Designing a minibinder against a type IV pilus biogenesis protein

A phenylalanine on a β-strand, with aliphatic side chains and arginines nearby, marks the site considered here on a type IV pilus biogenesis protein from Rhodobacterales. All structures and binding outcomes that follow are computed predictions, not measurements.

The target sequence is: MATPEATPDNVAALATQQIPPQGHDPVLIGTFGPDTDARALLRLPSGRIERVASGDRLAGMQITAIAPGLLHAIRRGQSVTLTIPGE

The 90-residue starting binder is: DKEFKKEVKKLSKEEKKEIEIIISEVFKEIIKLINFKESKKTRKKIRKKLKKLIKIFKKSGYYLHVDKKILKKLKKKDKDIYEVLKKMIR

Predicted starting complex, target first:
Amino acid sequence: MATPEATPDNVAALATQQIPPQGHDPVLIGTFGPDTDARALLRLPSGRIERVASGDRLAGMQITAIAPGLLHAIRRGQSVTLTIPGE
Amino acid sequence: DKEFKKEVKKLSKEEKKEIEIIISEVFKEIIKLINFKESKKTRKKIRKKLKKLIKIFKKSGYYLHVDKKILKKLKKKDKDIYEVLKKMIR
Repeated sequence: MATPEATPDNVAALATQQIPPQGHDPVLIGTFGPDTDARALLRLPSGRIERVASGDRLAGMQITAIAPGLLHAIRRGQSVTLTIPGE
Repeated sequence: DKEFKKEVKKLSKEEKKEIEIIISEVFKEIIKLINFKESKKTRKKIRKKLKKLIKIFKKSGYYLHVDKKILKKLKKKDKDIYEVLKKMIR
């Protein structure tokens, strides 16, 4: 159709104001690499995708281990384990 | 080709960094493709990058695990890119 709309400025602003990313935590969307040195792909609440390795800090987390489909971290002194959603 | 396969058991630190950057870029492009319209030219570039990555993954022993929801959406948006990406996944 002609447009998905030229989304008038006020409509776009309202939609943007209503859609902070779901959840405050990064989501683990993938892992790759050799078993002993895997990397993780995280989707931040902003929608951005970041690559991390064990030892990195991201979004308030200290990444402690990455394995196929898993990521362990410490956030504010507490253990955090991320797995790929929908598993 | 035979020698390439035998020589890639271990990648240098610089090669690993390069591959990691390419993977991140490709996934950013895939997410955009799932959520937005993308040109045929952009989709072709994504496929070429993925085909290069497949060769490296097989030689280096790298594995990829990906969110199944992303895979399902990609299959609906571009079956060719989905099929290429699927070859990198166990």

The binder lays its second helix across the target's Phe32, Leu41 and Ile49, while a short strand and its flanking loops form backbone hydrogen bonds with the target's Ile29, Thr31 and Gly33. Each mutant is made from, and compared with, the best design so far, called the parent.

The first change, F27W, enlarges a second-helix residue that rests on the target's Leu41. The mutant is predicted to bind worse. No reliable complex emerges, but the larger indole may not fit the available space.

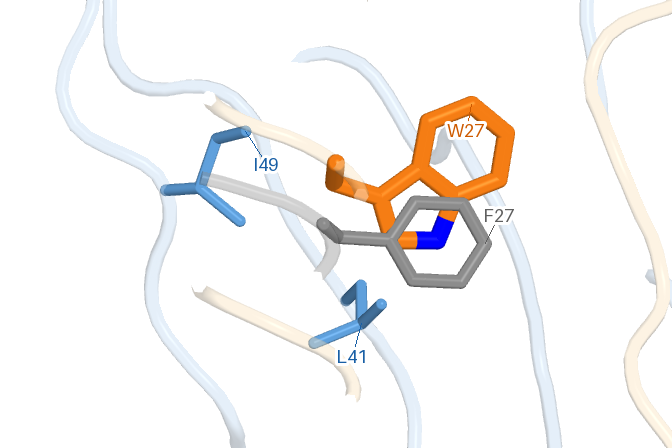
F27W beside target Leu41 and Ile49, with the old side chain gray, the new one orange and target residues blue. Throughout, dashed lines are the polar contacts of just the one model drawn; the description keeps to bonds found in a majority of the models.

The next mutant combines E20K, Y62F and H65K. Binder Glu20 forms a salt bridge with target Arg39, Tyr62 lies against target Gly33 and Pro34, and His65 meets target Thr31 and Pro68. Predicted affinity falls, and the binder's placement becomes uncertain. Lysine facing Arg39 would turn attraction into repulsion, though the other changes may contribute.

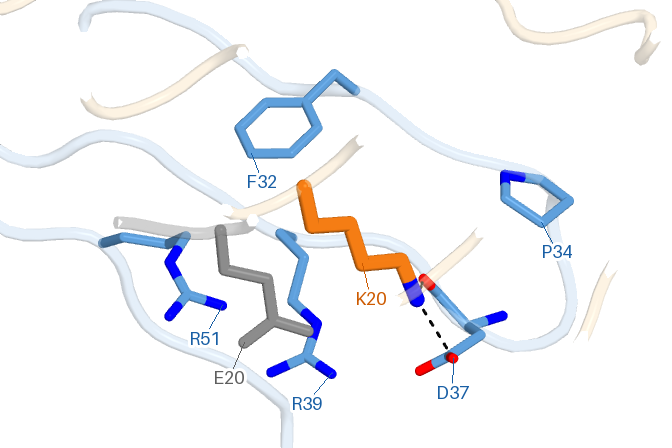
E20K near target Phe32, Arg39 and Arg51.

E20D shortens the same glutamate, while I23R and I70Y replace isoleucines that contact the target's Phe32 and Ile29, respectively. This set is predicted to destabilize the complex. Its contacts cannot be assigned, but aspartate may fall short of Arg39, and arginine brings charge to a nonpolar contact.

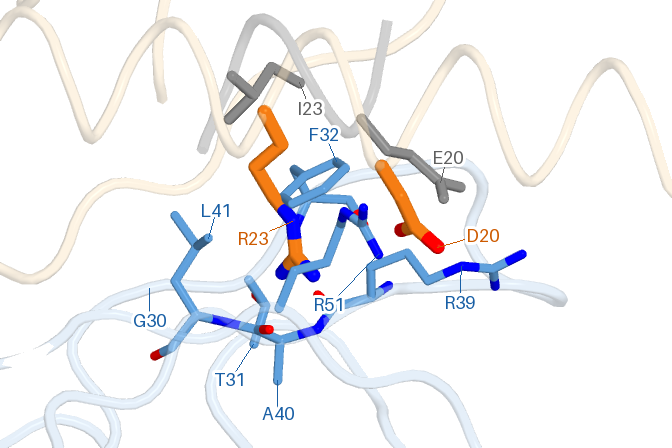
E20D and I23R, overlaid on the parent's pose, near target Phe32, Arg39 and Arg51.

Y63W alters a loop residue whose backbone bonds to target Gly33, and V66E a strand residue that grazes target Ile29, Gly30 and Ile84. The double mutant is expected to be a weaker binder. It has no dependable docking, possibly because a carboxylate is costly to bury beside isoleucines.

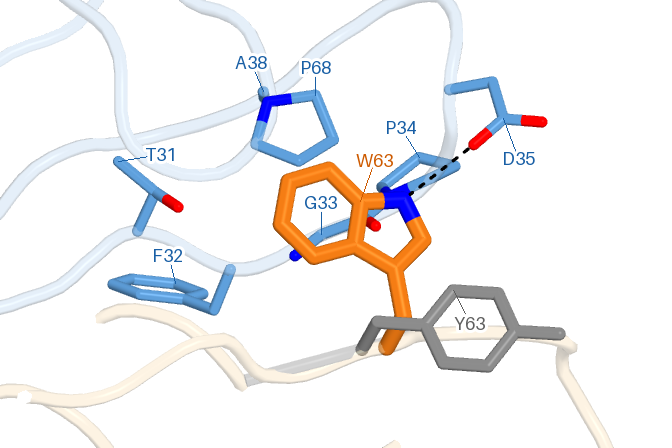
Y63W near target Thr31, Phe32, Gly33 and Pro34.

E20K returns with I23E and L64N. All three original residues adjoin the target's Phe32, although Leu64 only brushes it. The prediction is for worse binding, with no clear geometry. Polar replacements probably cover the ring poorly, and lysine cannot keep the salt bridge to target Arg39.

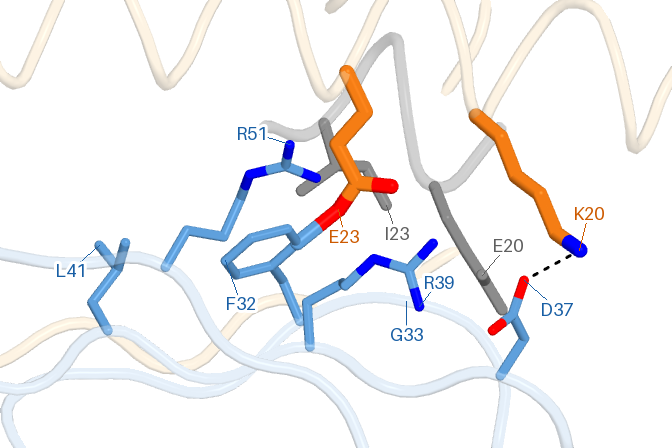
E20K and I23E around target Phe32 and Arg39.

Another mutant carries S24M, L64H and H65L. Binder Ser24 lightly touches target Leu41 and Arg51, while Leu64 and His65 run alongside target Thr31. Predicted affinity drops. Without a trustworthy structure, crowding at position 24 and disturbance of the binder's strand are both plausible.

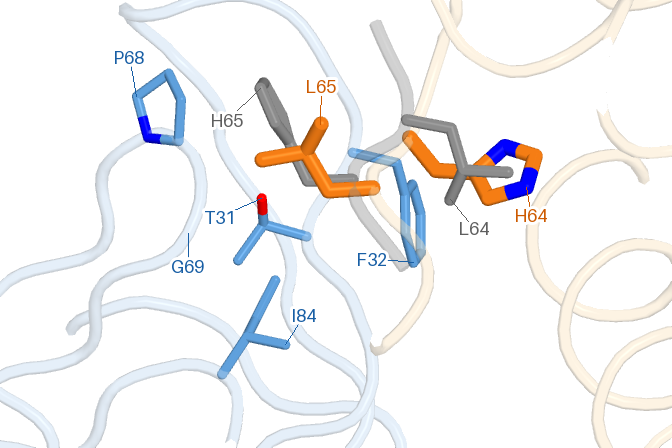
H65L and L64H near target Thr31, Phe32 and Pro68.

K16R changes a second-helix lysine that scarcely reaches target Asp37, and Y62W the loop tyrosine on target Gly33 and Pro34. The pair is predicted to stabilize the complex, and this mutant becomes the parent. Arg16 now touches Pro34 and forms both a salt bridge with Asp37 and a hydrogen bond to its backbone, despite the like charge of target Arg39 nearby. Trp62 extends the loop's contact to target Phe32. Either gain may outweigh two losses elsewhere: binder Tyr63's backbone bond to Gly33 and binder Lys68's salt bridge with target Glu87.

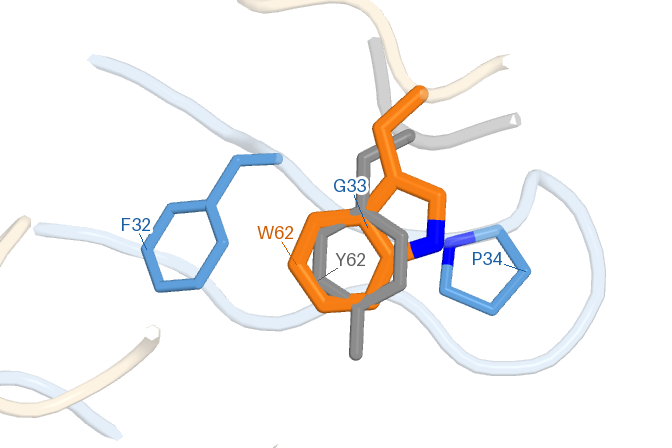
Y62W against target Phe32, Gly33 and Pro34.

K28Q, R47L and D67S come next. Binder Lys28 leans on target Ile49, Arg47 has no lasting target contact, and Asp67 lies against target Ile29 and Pro85. Predicted affinity is essentially unchanged, so the parent stays. Gln28 adds a hydrogen bond to the Ile49 backbone, while Ser67 keeps the backbone bond to Ile29 but loses the packing. These effects may cancel.

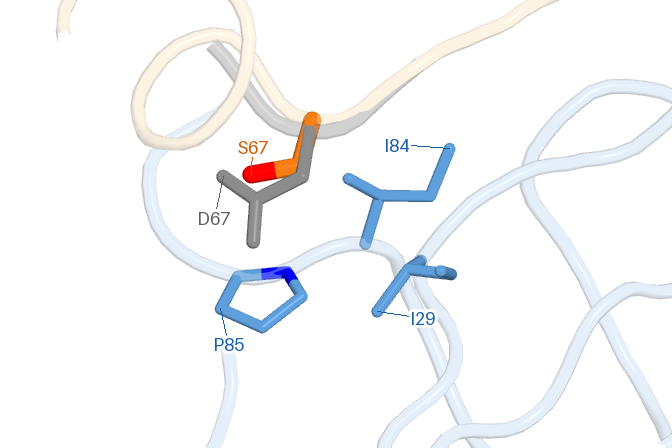
D67S near target Ile29, Ile84 and Pro85.

W62Y, made with V66L and R90E, removes the indole spanning target Phe32 to Pro34. Binder Val66 makes only glancing contact, and Arg90 none that persists. This mutant is predicted to bind far worse and finds no convincing placement. Since the starting design docks with Tyr62, the reversion alone seems an incomplete explanation, and leucine may crowd the strand.

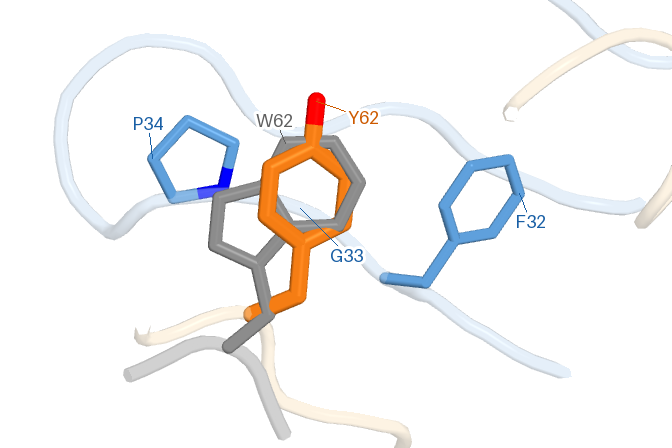
W62Y beside target Phe32, Gly33 and Pro34.

S24F replaces a serine that now hydrogen-bonds to target Arg51. It comes with L64N and K68Y, at positions that skim target Phe32 and Pro85, respectively. Predicted affinity falls sharply. The new contacts are uncertain, but a phenyl ring may be too bulky where serine fits.

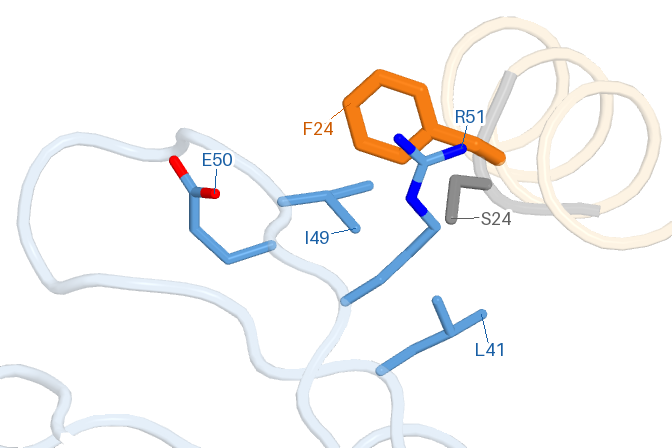
S24F near target Leu41, Ile49 and Arg51.

E20Y, I23W and V66W introduce three aromatic rings. In the parent, Glu20 pairs with target Arg39 and Arg51, Ile23 contacts target Phe32, and Val66 lies near target Ile29. A much weaker binder is expected, and no credible complex forms in the model. Lost salt bridges and added bulk are both likely causes.

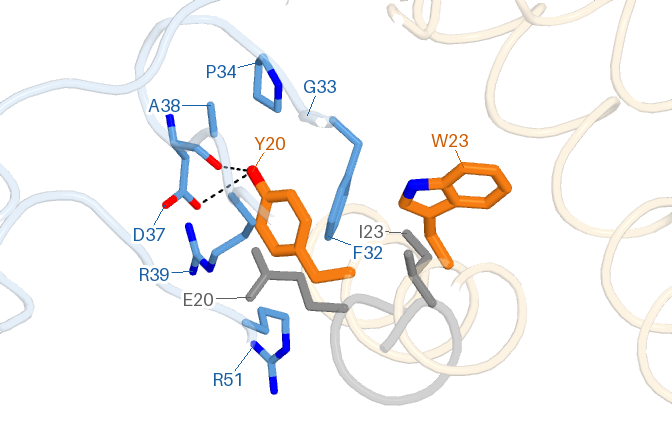
E20Y and I23W around target Phe32, Arg39 and Arg51.

S24M, F27Y and L64E alter residues facing the target's Arg51, Leu41 and Phe32, respectively. Together they are predicted to destabilize the complex greatly, leaving its geometry unresolved. Methionine may crowd the helix, while the new hydroxyl and carboxylate may lose water without finding partners.

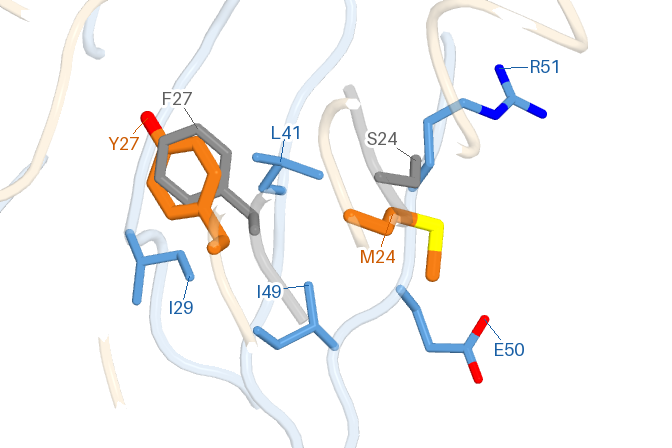
F27Y and S24M near target Leu41, Ile49 and Arg51.

K17E, I23M and K28Q all lie in the second helix. Lys17 has no steady partner on the target, whereas Ile23 touches target Phe32 and Lys28 target Ile49. Predicted affinity rises, and all three changes are kept. Met23 stays on Phe32, binder Phe57 regains its starting contact with that ring, and Gln28 bonds to the Ile49 backbone. Flexible methionine may let its neighbors settle around Phe32, but no change is tested alone, and K28Q also appears in an earlier, neutral mutant.

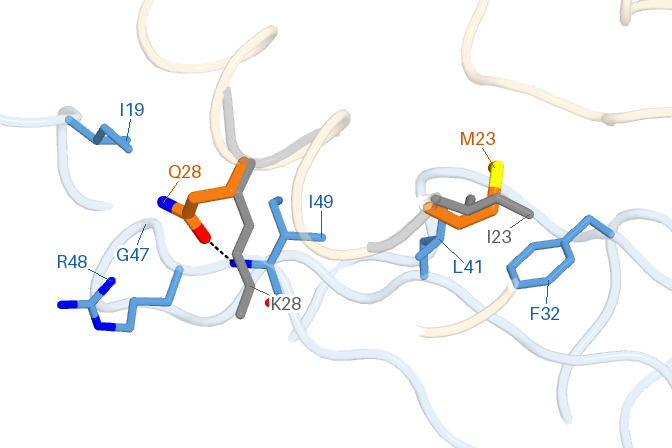
K28Q and I23M near target Phe32 and Ile49, with the parent overlaid on the mutant's pose.

Y63G removes a loop side chain from a residue that only grazes target Thr31, Phe32 and Gly33. The mutant is expected to be a stronger binder and becomes the parent. Gly63 restores the backbone hydrogen bond to Gly33. Glycine can adopt backbone angles that are difficult for other residues, which probably helps the loop align with the target.

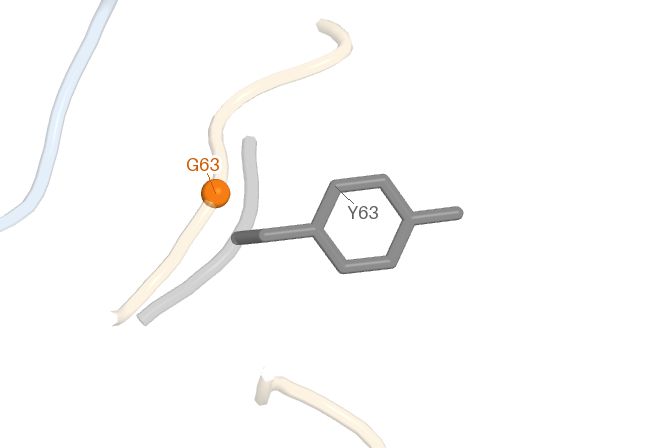
Y63G in the binder, with no target residue near enough to be drawn.

I31V trims a helix residue on target Ile49, and H65E changes the strand residue that meets target Thr31 and Pro68. Predicted binding is about the same, and neither change is kept. Val31 still reaches Ile49, while Glu65 retains both contacts and also touches target Gly69. The bond to Thr31 uses the backbone, which may explain the tolerance.

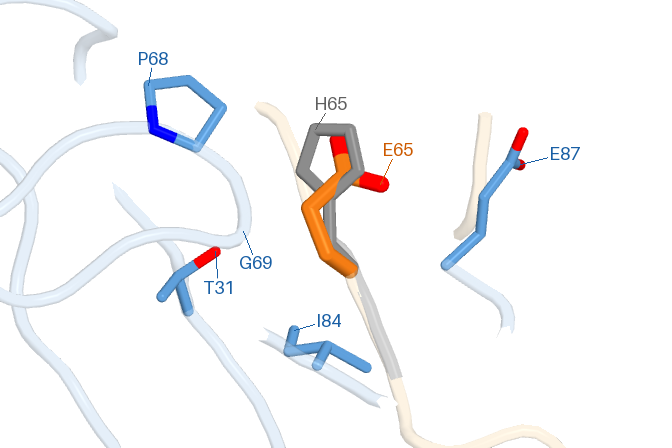
H65E near target Thr31, Pro68 and Gly69.

I22L, S24A and F27M return to the second helix. Ile22 makes no consistent target contact, Ser24 hydrogen-bonds to target Arg51, and Phe27 rests on target Leu41. This mutant is predicted to bind better and is carried forward. Met27 keeps the Leu41 contact, and Ala24 lightly touches target Leu41, Ile49 and Arg51. The serine's hydrogen bond disappears, as does a backbone hydrogen bond between binder Glu20 and Arg51. The contacts do not explain the gain, though slimmer side chains may seat the helix more comfortably.

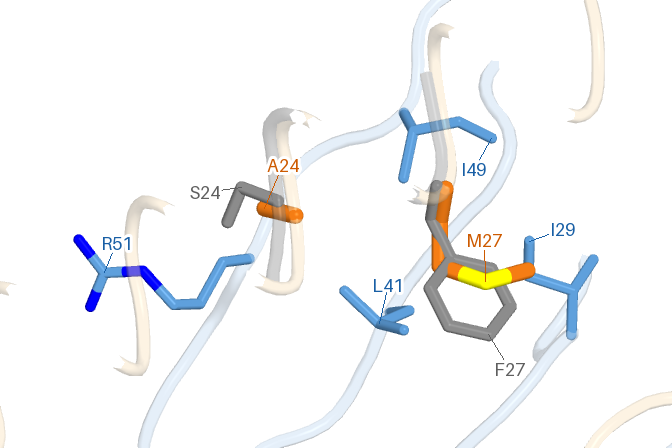
S24A and F27M near target Leu41, Ile49 and Arg51.

This last mutant is the best overall. It carries K16R, K17E, I22L, I23M, S24A, F27M, K28Q, Y62W and Y63G, has a confidently modelled interface, and is predicted to bind far better than the starting design.

Its sequence is: DKEFKKEVKKLSKEEREEIEILMAEVMQEIIKLINFKESKKTRKKIRKKLKKLIKIFKKSGWGLHVDKKILKKLKKKDKDIYEVLKKMIR

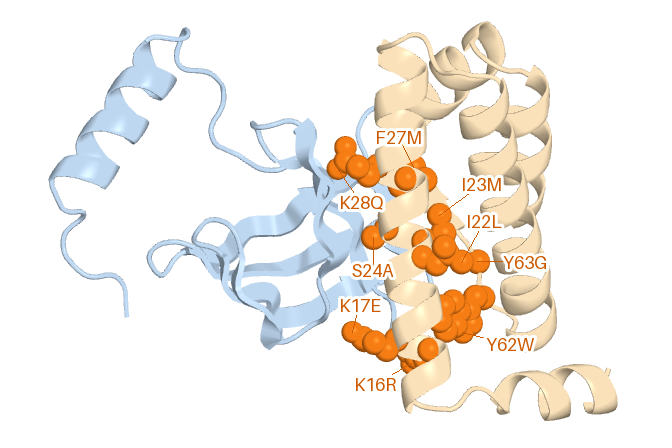
The final complex, with the target pale blue, the binder pale orange and side chains that differ from the start as orange spheres.

The predictions favor a binder that surrounds the target's Phe32 with nonpolar side chains, here Met23, Phe57 and Trp62, and places complementary charges beside them: Glu20 for target Arg39 and Arg51, and Arg16 for target Asp37. Over target Leu41 and Ile49, they favor a small residue at binder position 24, moderately sized hydrophobic residues at 27 and 31, and a hydrogen-bonding glutamine at 28. Binder positions 63, 65 and 67 supply backbone bonds to target Gly33, Thr31 and Ile29, with glycine preferred at 63.

The predictions disfavor tryptophan at binder position 27. Less certainly, because the evidence comes from combined changes, they also argue against replacing Glu20, placing charge or a large ring at 23, enlarging 24 or 66, and making 64 polar.